# Fitting an Antibody Fv to a Helical Phage Connector Protein

The target is a phage gp6-like head-tail connector protein from bacteria.

Target sequence: MDELLKEFKARMKIYHSSEDDNLKMILAASKEEIQSLVGMFDLTEYPRGKELIFERGRYAYNDQLEYFYPNFQESILNISIDLMSAGEDNGN

Starting antibody Fv, with heavy chain (H:) and light chain (L:) each numbered sequentially: VH: QVQLQQSGDDLVKPGASVKLSCKASGYTFTSHFMDWIKQRPGQGLEWIGRIFPRLEFVYYNEIFKGKATLTVDISSSTAYIQLSSLSSEDSAVYFCARLGDHIAFPAYWGQGTSVTVSS VL: DIQMTQSPASLSASVGETVTITCRTSGDVENRLAWYQQKQGKSPQLLVYNANKLLDGVPSRFSGSGSVTQYTLKISSLQPEDFGNYYCQHLYGLESTFGGGTKVEIK

Every structure described here, and every change in binding, was predicted by computation rather than measured.

## CDR-H2 along the target's helices

The first mutant carried H:F57→V + H:G100→D, in CDR-H2 and CDR-H3. Its predicted binding was far weaker, and the starting design remained the incumbent. There, H:F57 lay against the target's Y69, Q73, I76 and L77, while H:G100 made no steady contact. The mutant's model was too uncertain to show what replaced them. Valine is smaller than phenylalanine and has no ring, so it probably filled this mostly greasy site less well. The part played by the new negative charge at H:100 could not be separated out.

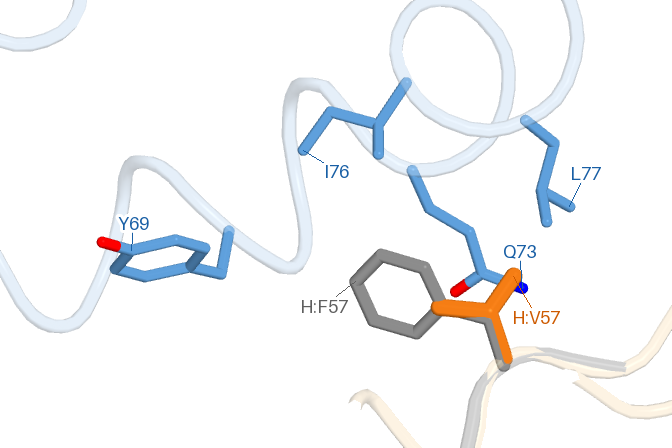
H:F57→V, with the old side chain in gray, the new one in orange and target residues Y69, Q73, I76 and L77 in blue, laid onto the earlier design's pose. The close-ups each come from a single predicted structure, whose polar contacts are dashed; the description keeps to bonds found in a majority of the models.

The next mutant paired H:F52→L in CDR-H2 with L:R32→K in CDR-L1. The pair was predicted to be harmful, and the incumbent was kept. H:F52 had packed against the target's L37; the leucine touched L77 instead. L:R32 had formed a salt bridge with D82 and rested against S85; lysine kept the salt bridge but lost the S85 contact. Both replacements preserved the general character of the residue, so the cost may lie in the contacts that their smaller or slimmer side chains gave up.

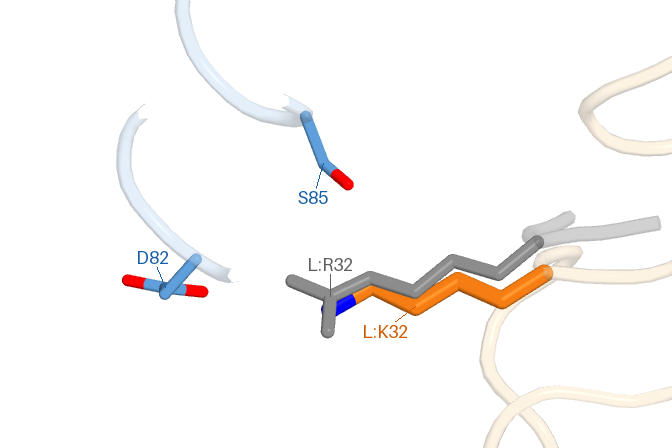
L:R32→K beside target residues D82 and S85.

H:F57→L + H:A104→M followed, joining CDR-H2 to CDR-H3. Predicted binding was greatly reduced, and the incumbent stood. H:F57 still had its four partners, Y69, Q73, I76 and L77, and H:A104 sat against I81 and M84. No reliable arrangement emerged for the mutant. Leucine is greasy but not aromatic, which suggests that hydrophobicity alone did not replace the ring at H:57. The larger methionine at H:104 may also have contributed.

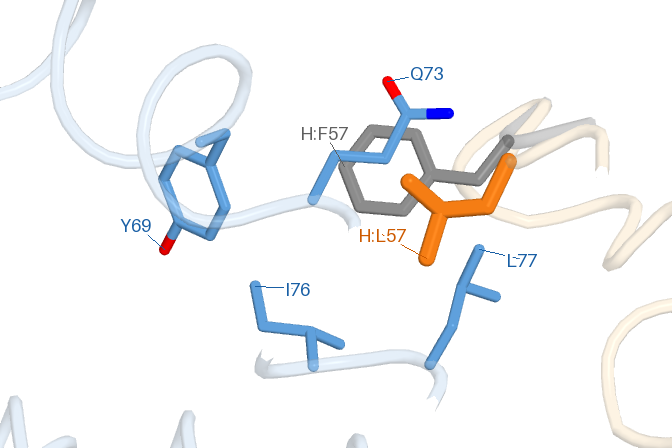
H:F57→L beside target residues Y69, Q73, I76 and L77, laid onto the earlier design's pose.

## CDR-H1 beside S80

The next mutant combined H:F33→Y in CDR-H1 with H:V58→A in CDR-H2. Predicted binding was improved, and both edits were carried forward in a new incumbent. H:F33 had packed against L77, S80, I81 and M84. The tyrosine kept all of these but I81 and added an H-bond to S80. At H:58, the backbone H-bond to Q73 disappeared from the model. Elsewhere, H:L55 gained I76, and H:F57 gained E74 while losing Y69 and I76. A plausible reason for the gain is that tyrosine kept an aromatic ring while offering a polar group to S80, but the two edits were not tested apart.

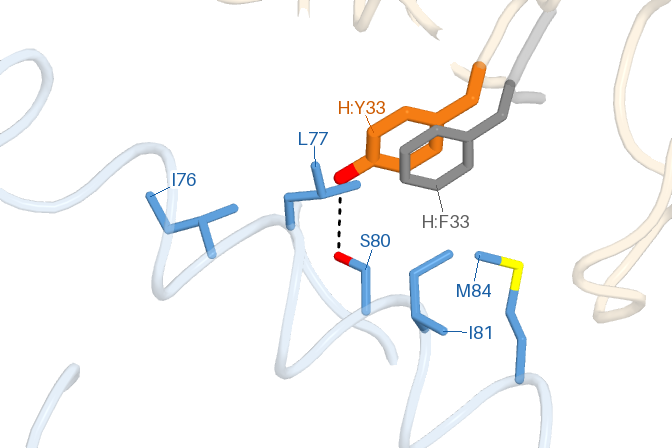
H:F33→Y beside target residues I76, L77, S80, I81 and M84.

## Charged partners at E33 and D82

H:R54→W + L:L94→F changed CDR-H2 and CDR-L3. The modelled interaction became much weaker, and the incumbent was retained. In it, H:R54 formed a salt bridge with the target's E33, an H-bond to S36 and packing against L37; L:L94 packed against L77 and N78. The mutant gave no dependable pose. Tryptophan is large but uncharged, so it could not replace the arginine's salt bridge to E33, a likely part of the loss.

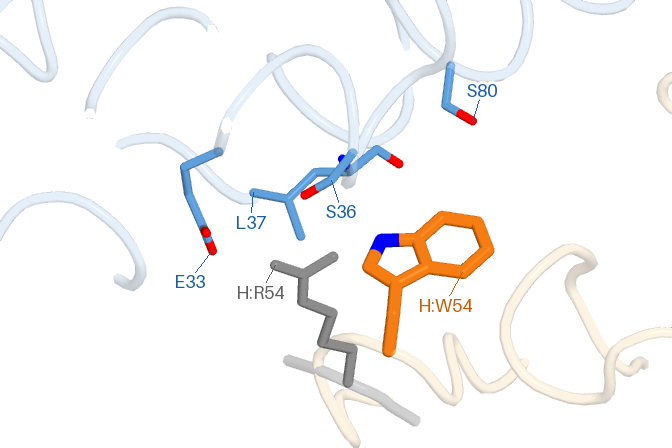
H:R54→W beside target residues E33, S36, L37 and S80.

L:R32→Y + L:L91→I altered CDR-L1 and CDR-L3. This pair was predicted to be severely harmful, so the incumbent did not change. The contacts looked surprisingly similar: the tyrosine made an H-bond to D82 and still packed against S85, and the isoleucine still packed against I81, as leucine had. What vanished was the salt bridge between L:R32 and D82. Losing that positive charge may have mattered, though the contacts alone do not account for so large a drop.

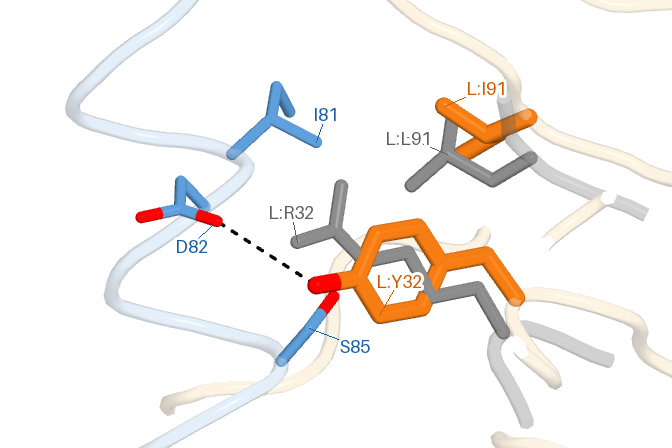
L:R32→Y and L:L91→I beside target residues I81, D82 and S85.

## Heavy-chain loops around L77 and M84

H:F57→K + H:A104→I came next. Predicted binding was far weaker, and the incumbent held its place. By now H:F57 packed against Q73, E74 and L77, while H:A104 remained against I81 and M84. The mutant's placement was unclear. Lysine could have been attracted to E74, but it has no aromatic ring to cover L77, a probable disadvantage. Isoleucine also put more bulk at H:104.

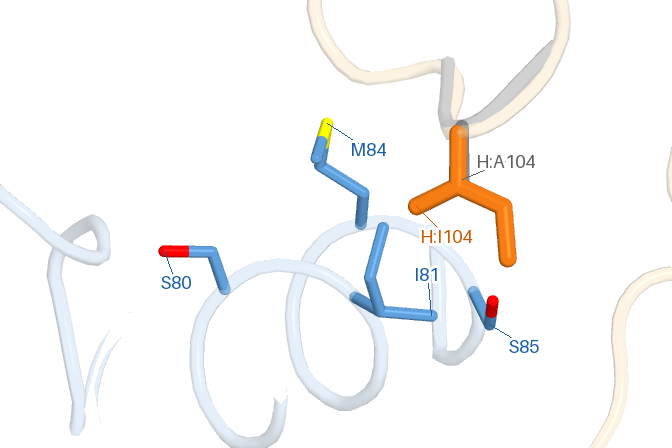
H:A104→I beside target residues S80, I81, M84 and S85, laid onto the earlier design's pose.

H:R50→S + L:R32→A shortened two arginines, one in CDR-H2 and one in CDR-L1. The result was a large predicted loss, and the incumbent remained. H:R50 had made only light contact with L77 and I81, whereas L:R32 held D82 in a salt bridge and packed against S85. The mutant could not be placed with confidence. Alanine has neither charge nor reach, so the missing partner for D82 is the likelier explanation, though the serine may have added to it.

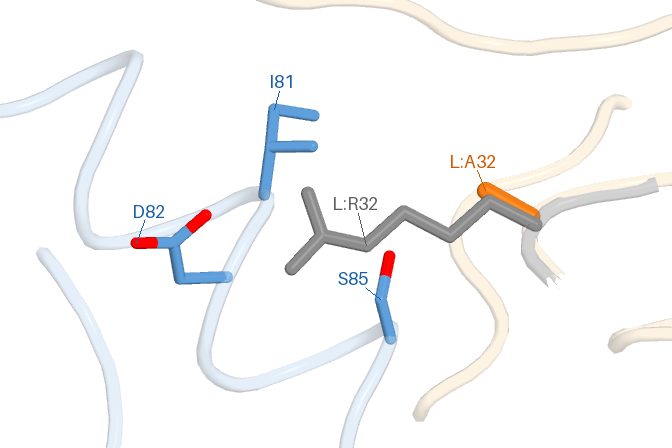
L:R32→A beside target residues I81, D82 and S85, laid onto the earlier design's pose.

H:Y33→K + H:I103→L tested CDR-H1 alongside CDR-H3. Predicted binding was sharply reduced, leaving the incumbent in place. H:Y33 had packed against L77, S80 and M84 and formed an H-bond to S80; H:I103 only grazed M84. The new contacts could not be resolved. A charged, ring-free lysine probably suited the greasy L77 and M84 less well than tyrosine did.

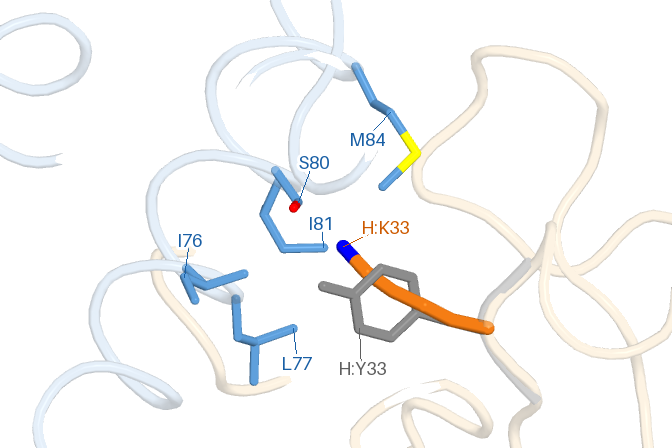
H:Y33→K beside target residues I76, L77, S80, I81 and M84, laid onto the earlier design's pose.

H:R50→Y + H:L55→I changed two CDR-H2 positions. The modelled interaction was far weaker, and neither edit was kept. H:R50 made slight contact with L77 and I81, while H:L55 packed against L37, Y69 and I76. No trustworthy pose was found for the mutant. Isoleucine is as greasy as leucine but differently branched, so the fit at H:55 may depend on shape; the change at H:50 leaves that uncertain.

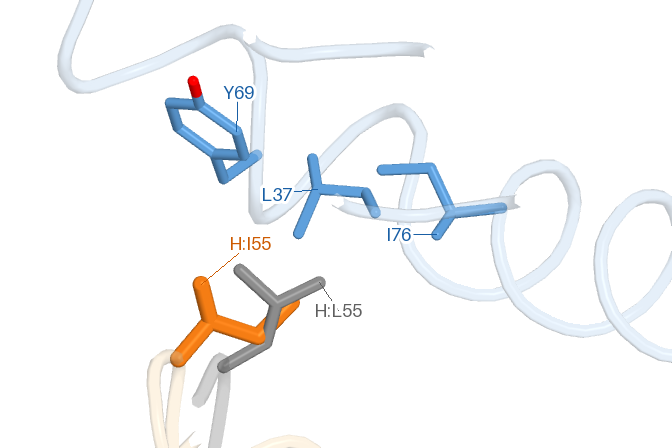
H:L55→I beside target residues L37, Y69 and I76, laid onto the earlier design's pose.

H:L55→Y + H:I103→P returned to CDR-H2 and CDR-H3. It, too, was predicted to be very harmful, and the incumbent was unchanged. The leucine's partners were again L37, Y69 and I76, and H:I103 again lay at the edge of M84. The mutant's contacts were not defined. Tyrosine is bulkier than leucine and may have fitted poorly, while proline, which restricts the backbone, could have disturbed CDR-H3.

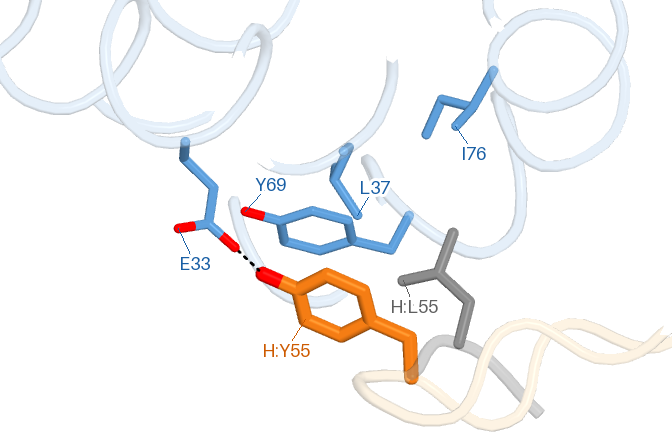
H:L55→Y beside target residues E33, L37, Y69 and I76.

H:R54→Q + L:R32→F removed a positive charge from each chain. Predicted binding fell heavily, and the incumbent stayed. Before the edits, H:R54 bridged to E33, formed an H-bond to S36 and packed against L37, while L:R32 bridged to D82 and packed against S85. The mutant had no well-defined pose. Neither glutamine nor phenylalanine carries a charge, so both acidic target residues probably lost their salt bridges.

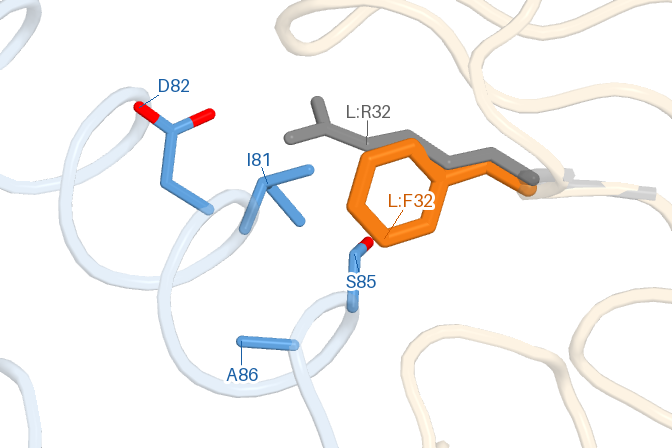
L:R32→F beside target residues I81, D82, S85 and A86, laid onto the earlier design's pose.

## CDR-H2 at L37 and CDR-L3 at I81

H:F52→Y + L:L91→N was predicted to be harmless: binding was about the same, and the incumbent was kept. The tyrosine continued to pack against L37 and added an H-bond to that residue's backbone. The asparagine, however, contacted I81 only weakly where leucine had packed, and H:L99 lost M84. The gain at H:52 may have offset the losses elsewhere, but the pair does not show this directly.

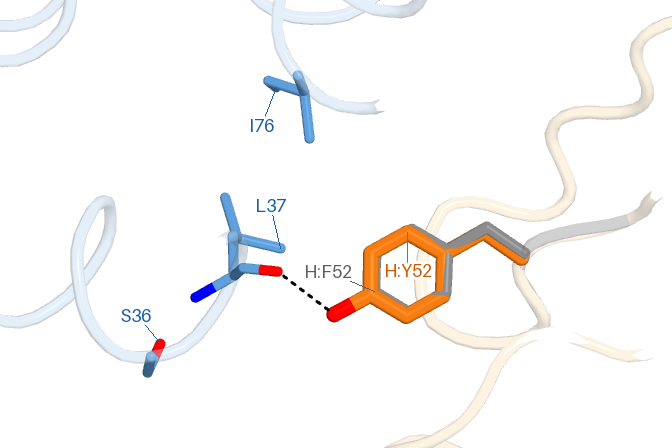
H:F52→Y beside target residues S36, L37 and I76.

## CDR-H3 over I81 and M84

H:L99→W + H:H102→N altered CDR-H3. Predicted binding was stronger, and the pair joined the incumbent. H:L99 had packed against M84; tryptophan reached L77, I81 and M84. Position H:102 made only marginal contact with M84 before and after. L:R32 also gained I81 and an H-bond to S85, while H:Y33 lost its packing against S80 and M84. Tryptophan's larger aromatic surface is a reasonable explanation, although asparagine's contribution was not isolated.

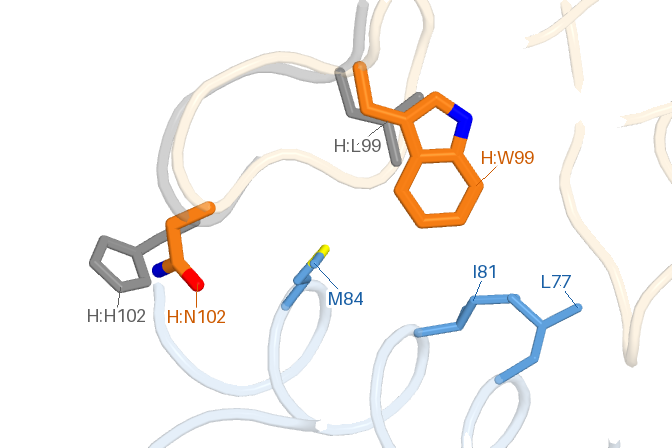
H:L99→W and H:H102→N beside target residues L77, I81 and M84.

## The light-chain loops

L:V29→I + L:Y92→G changed CDR-L1 and CDR-L3. The modelled interaction became stronger, and both edits were carried forward. Neither original side chain had a steady target contact; afterwards, L:I29 still had none, and L:G92 lightly touched I81. Next door, the backbone of L:G93 gained an H-bond to N78, while L:R32 lost its I81 packing and its H-bond to S85. The small glycine may have let the loop settle closer, but this is tentative.

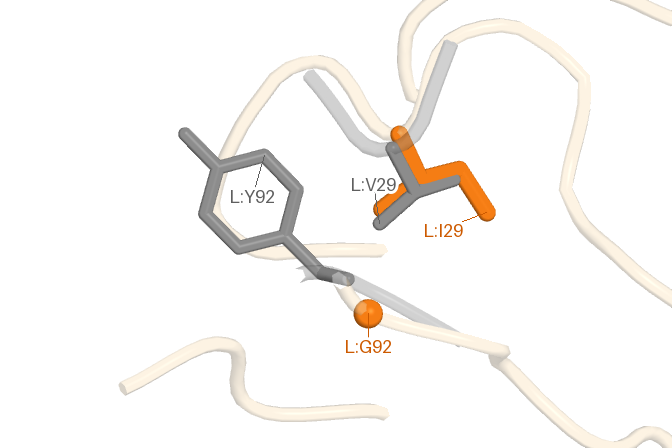
L:V29→I and L:Y92→G, with no target residue close enough to be drawn.

## CDR-H3 and the light chain near M84

H:N102→D + L:R32→S followed. Predicted binding was much weaker, and the incumbent survived. H:N102 had brushed M84 and N92, while L:R32 held D82 and packed against S85. The mutant's pose was not reliable. Serine is short and uncharged, so losing the salt bridge to D82 is a likely cause; the added negative charge at H:102 may also have hurt.

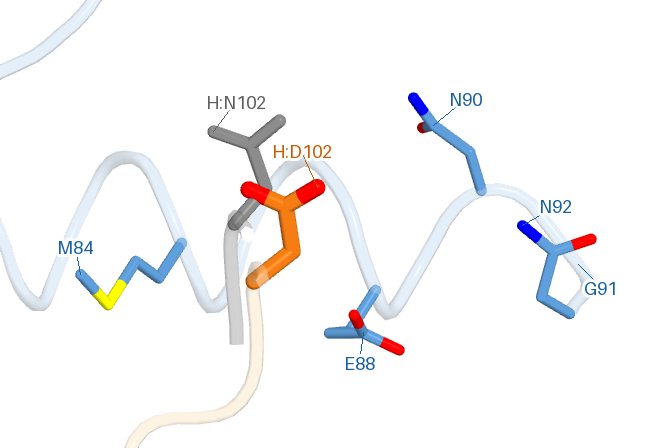
H:N102→D beside target residues M84, E88, N90, G91 and N92.

H:A104→M + L:N50→Y joined CDR-H3 to CDR-L2. The pair was predicted to be strongly harmful, and the incumbent was retained. H:A104 had packed against I81 and M84, and the side chain of L:N50 had made an H-bond to the backbone of M84. The model offered no secure replacement for either. Both new side chains are much larger, so crowding around M84 is a fair inference.

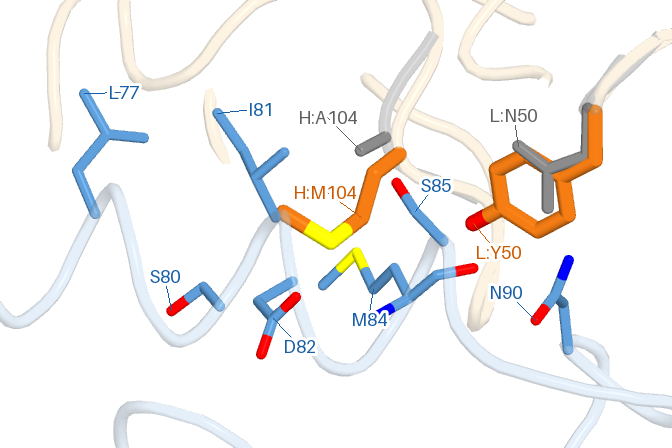
H:A104→M and L:N50→Y beside target residues L77, S80, I81, D82, M84, S85 and N90, laid onto the earlier design's pose.

## The complete interface

The overall best was the incumbent carrying H:F33→Y + H:V58→A + H:L99→W + H:H102→N + L:V29→I + L:Y92→G. Its predicted binding was far stronger than the starting design's.

Final sequence: VH: QVQLQQSGDDLVKPGASVKLSCKASGYTFTSHYMDWIKQRPGQGLEWIGRIFPRLEFAYYNEIFKGKATLTVDISSSTAYIQLSSLSSEDSAVYFCARWGDNIAFPAYWGQGTSVTVSS VL: DIQMTQSPASLSASVGETVTITCRTSGDIENRLAWYQQKQGKSPQLLVYNANKLLDGVPSRFSGSGSVTQYTLKISSLQPEDFGNYYCQHLGGLESTFGGGTKVEIK

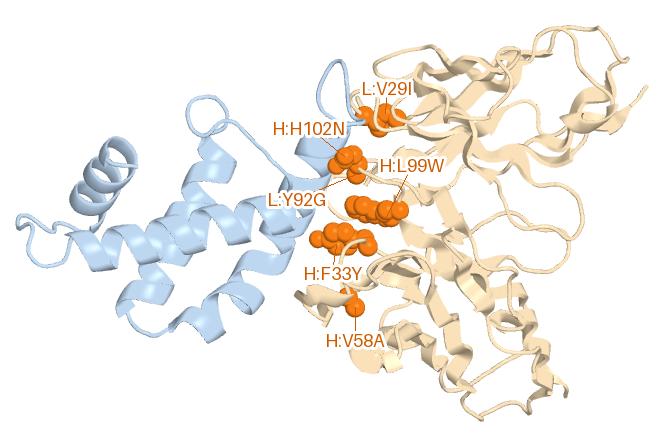
The whole final complex, with the target in pale blue, the binder in pale orange and the side chains that differ from the start as orange spheres.

## What this target wants from a binder

The predictions favor a broad greasy surface framed by positive charges. At the centre, H:F57 and H:W99 cover L77, with H:W99 also reaching I81 and M84. Valine, leucine and lysine all failed at H:57, always with a second edit, so an aromatic ring looks important there. H:33 also favors an aromatic residue: tyrosine came with a gain and lysine with a large loss, though the H-bond to S80 was absent from the final model.

Along L37, the predictions favor phenylalanine or tyrosine at H:52 and leucine at H:55. At the acidic residues, they favor arginine at H:54 for E33 and at L:32 for D82. Even lysine at L:32 came with a loss, and uncharged replacements at either position came with large ones.

Near M84, it seems best to keep H:104 small and L:50 as asparagine. L:91 may be more tolerant, since asparagine there accompanied no net change, yet isoleucine appeared in a much weaker pair. Glycine at L:92 is favored, with its benefit still tied to L:V29→I.

The main things to avoid are lost charge opposite E33 or D82, lost aromatic cover over L77, and added bulk at H:104. Because every mutant combined two edits, these remain working preferences, not isolated effects.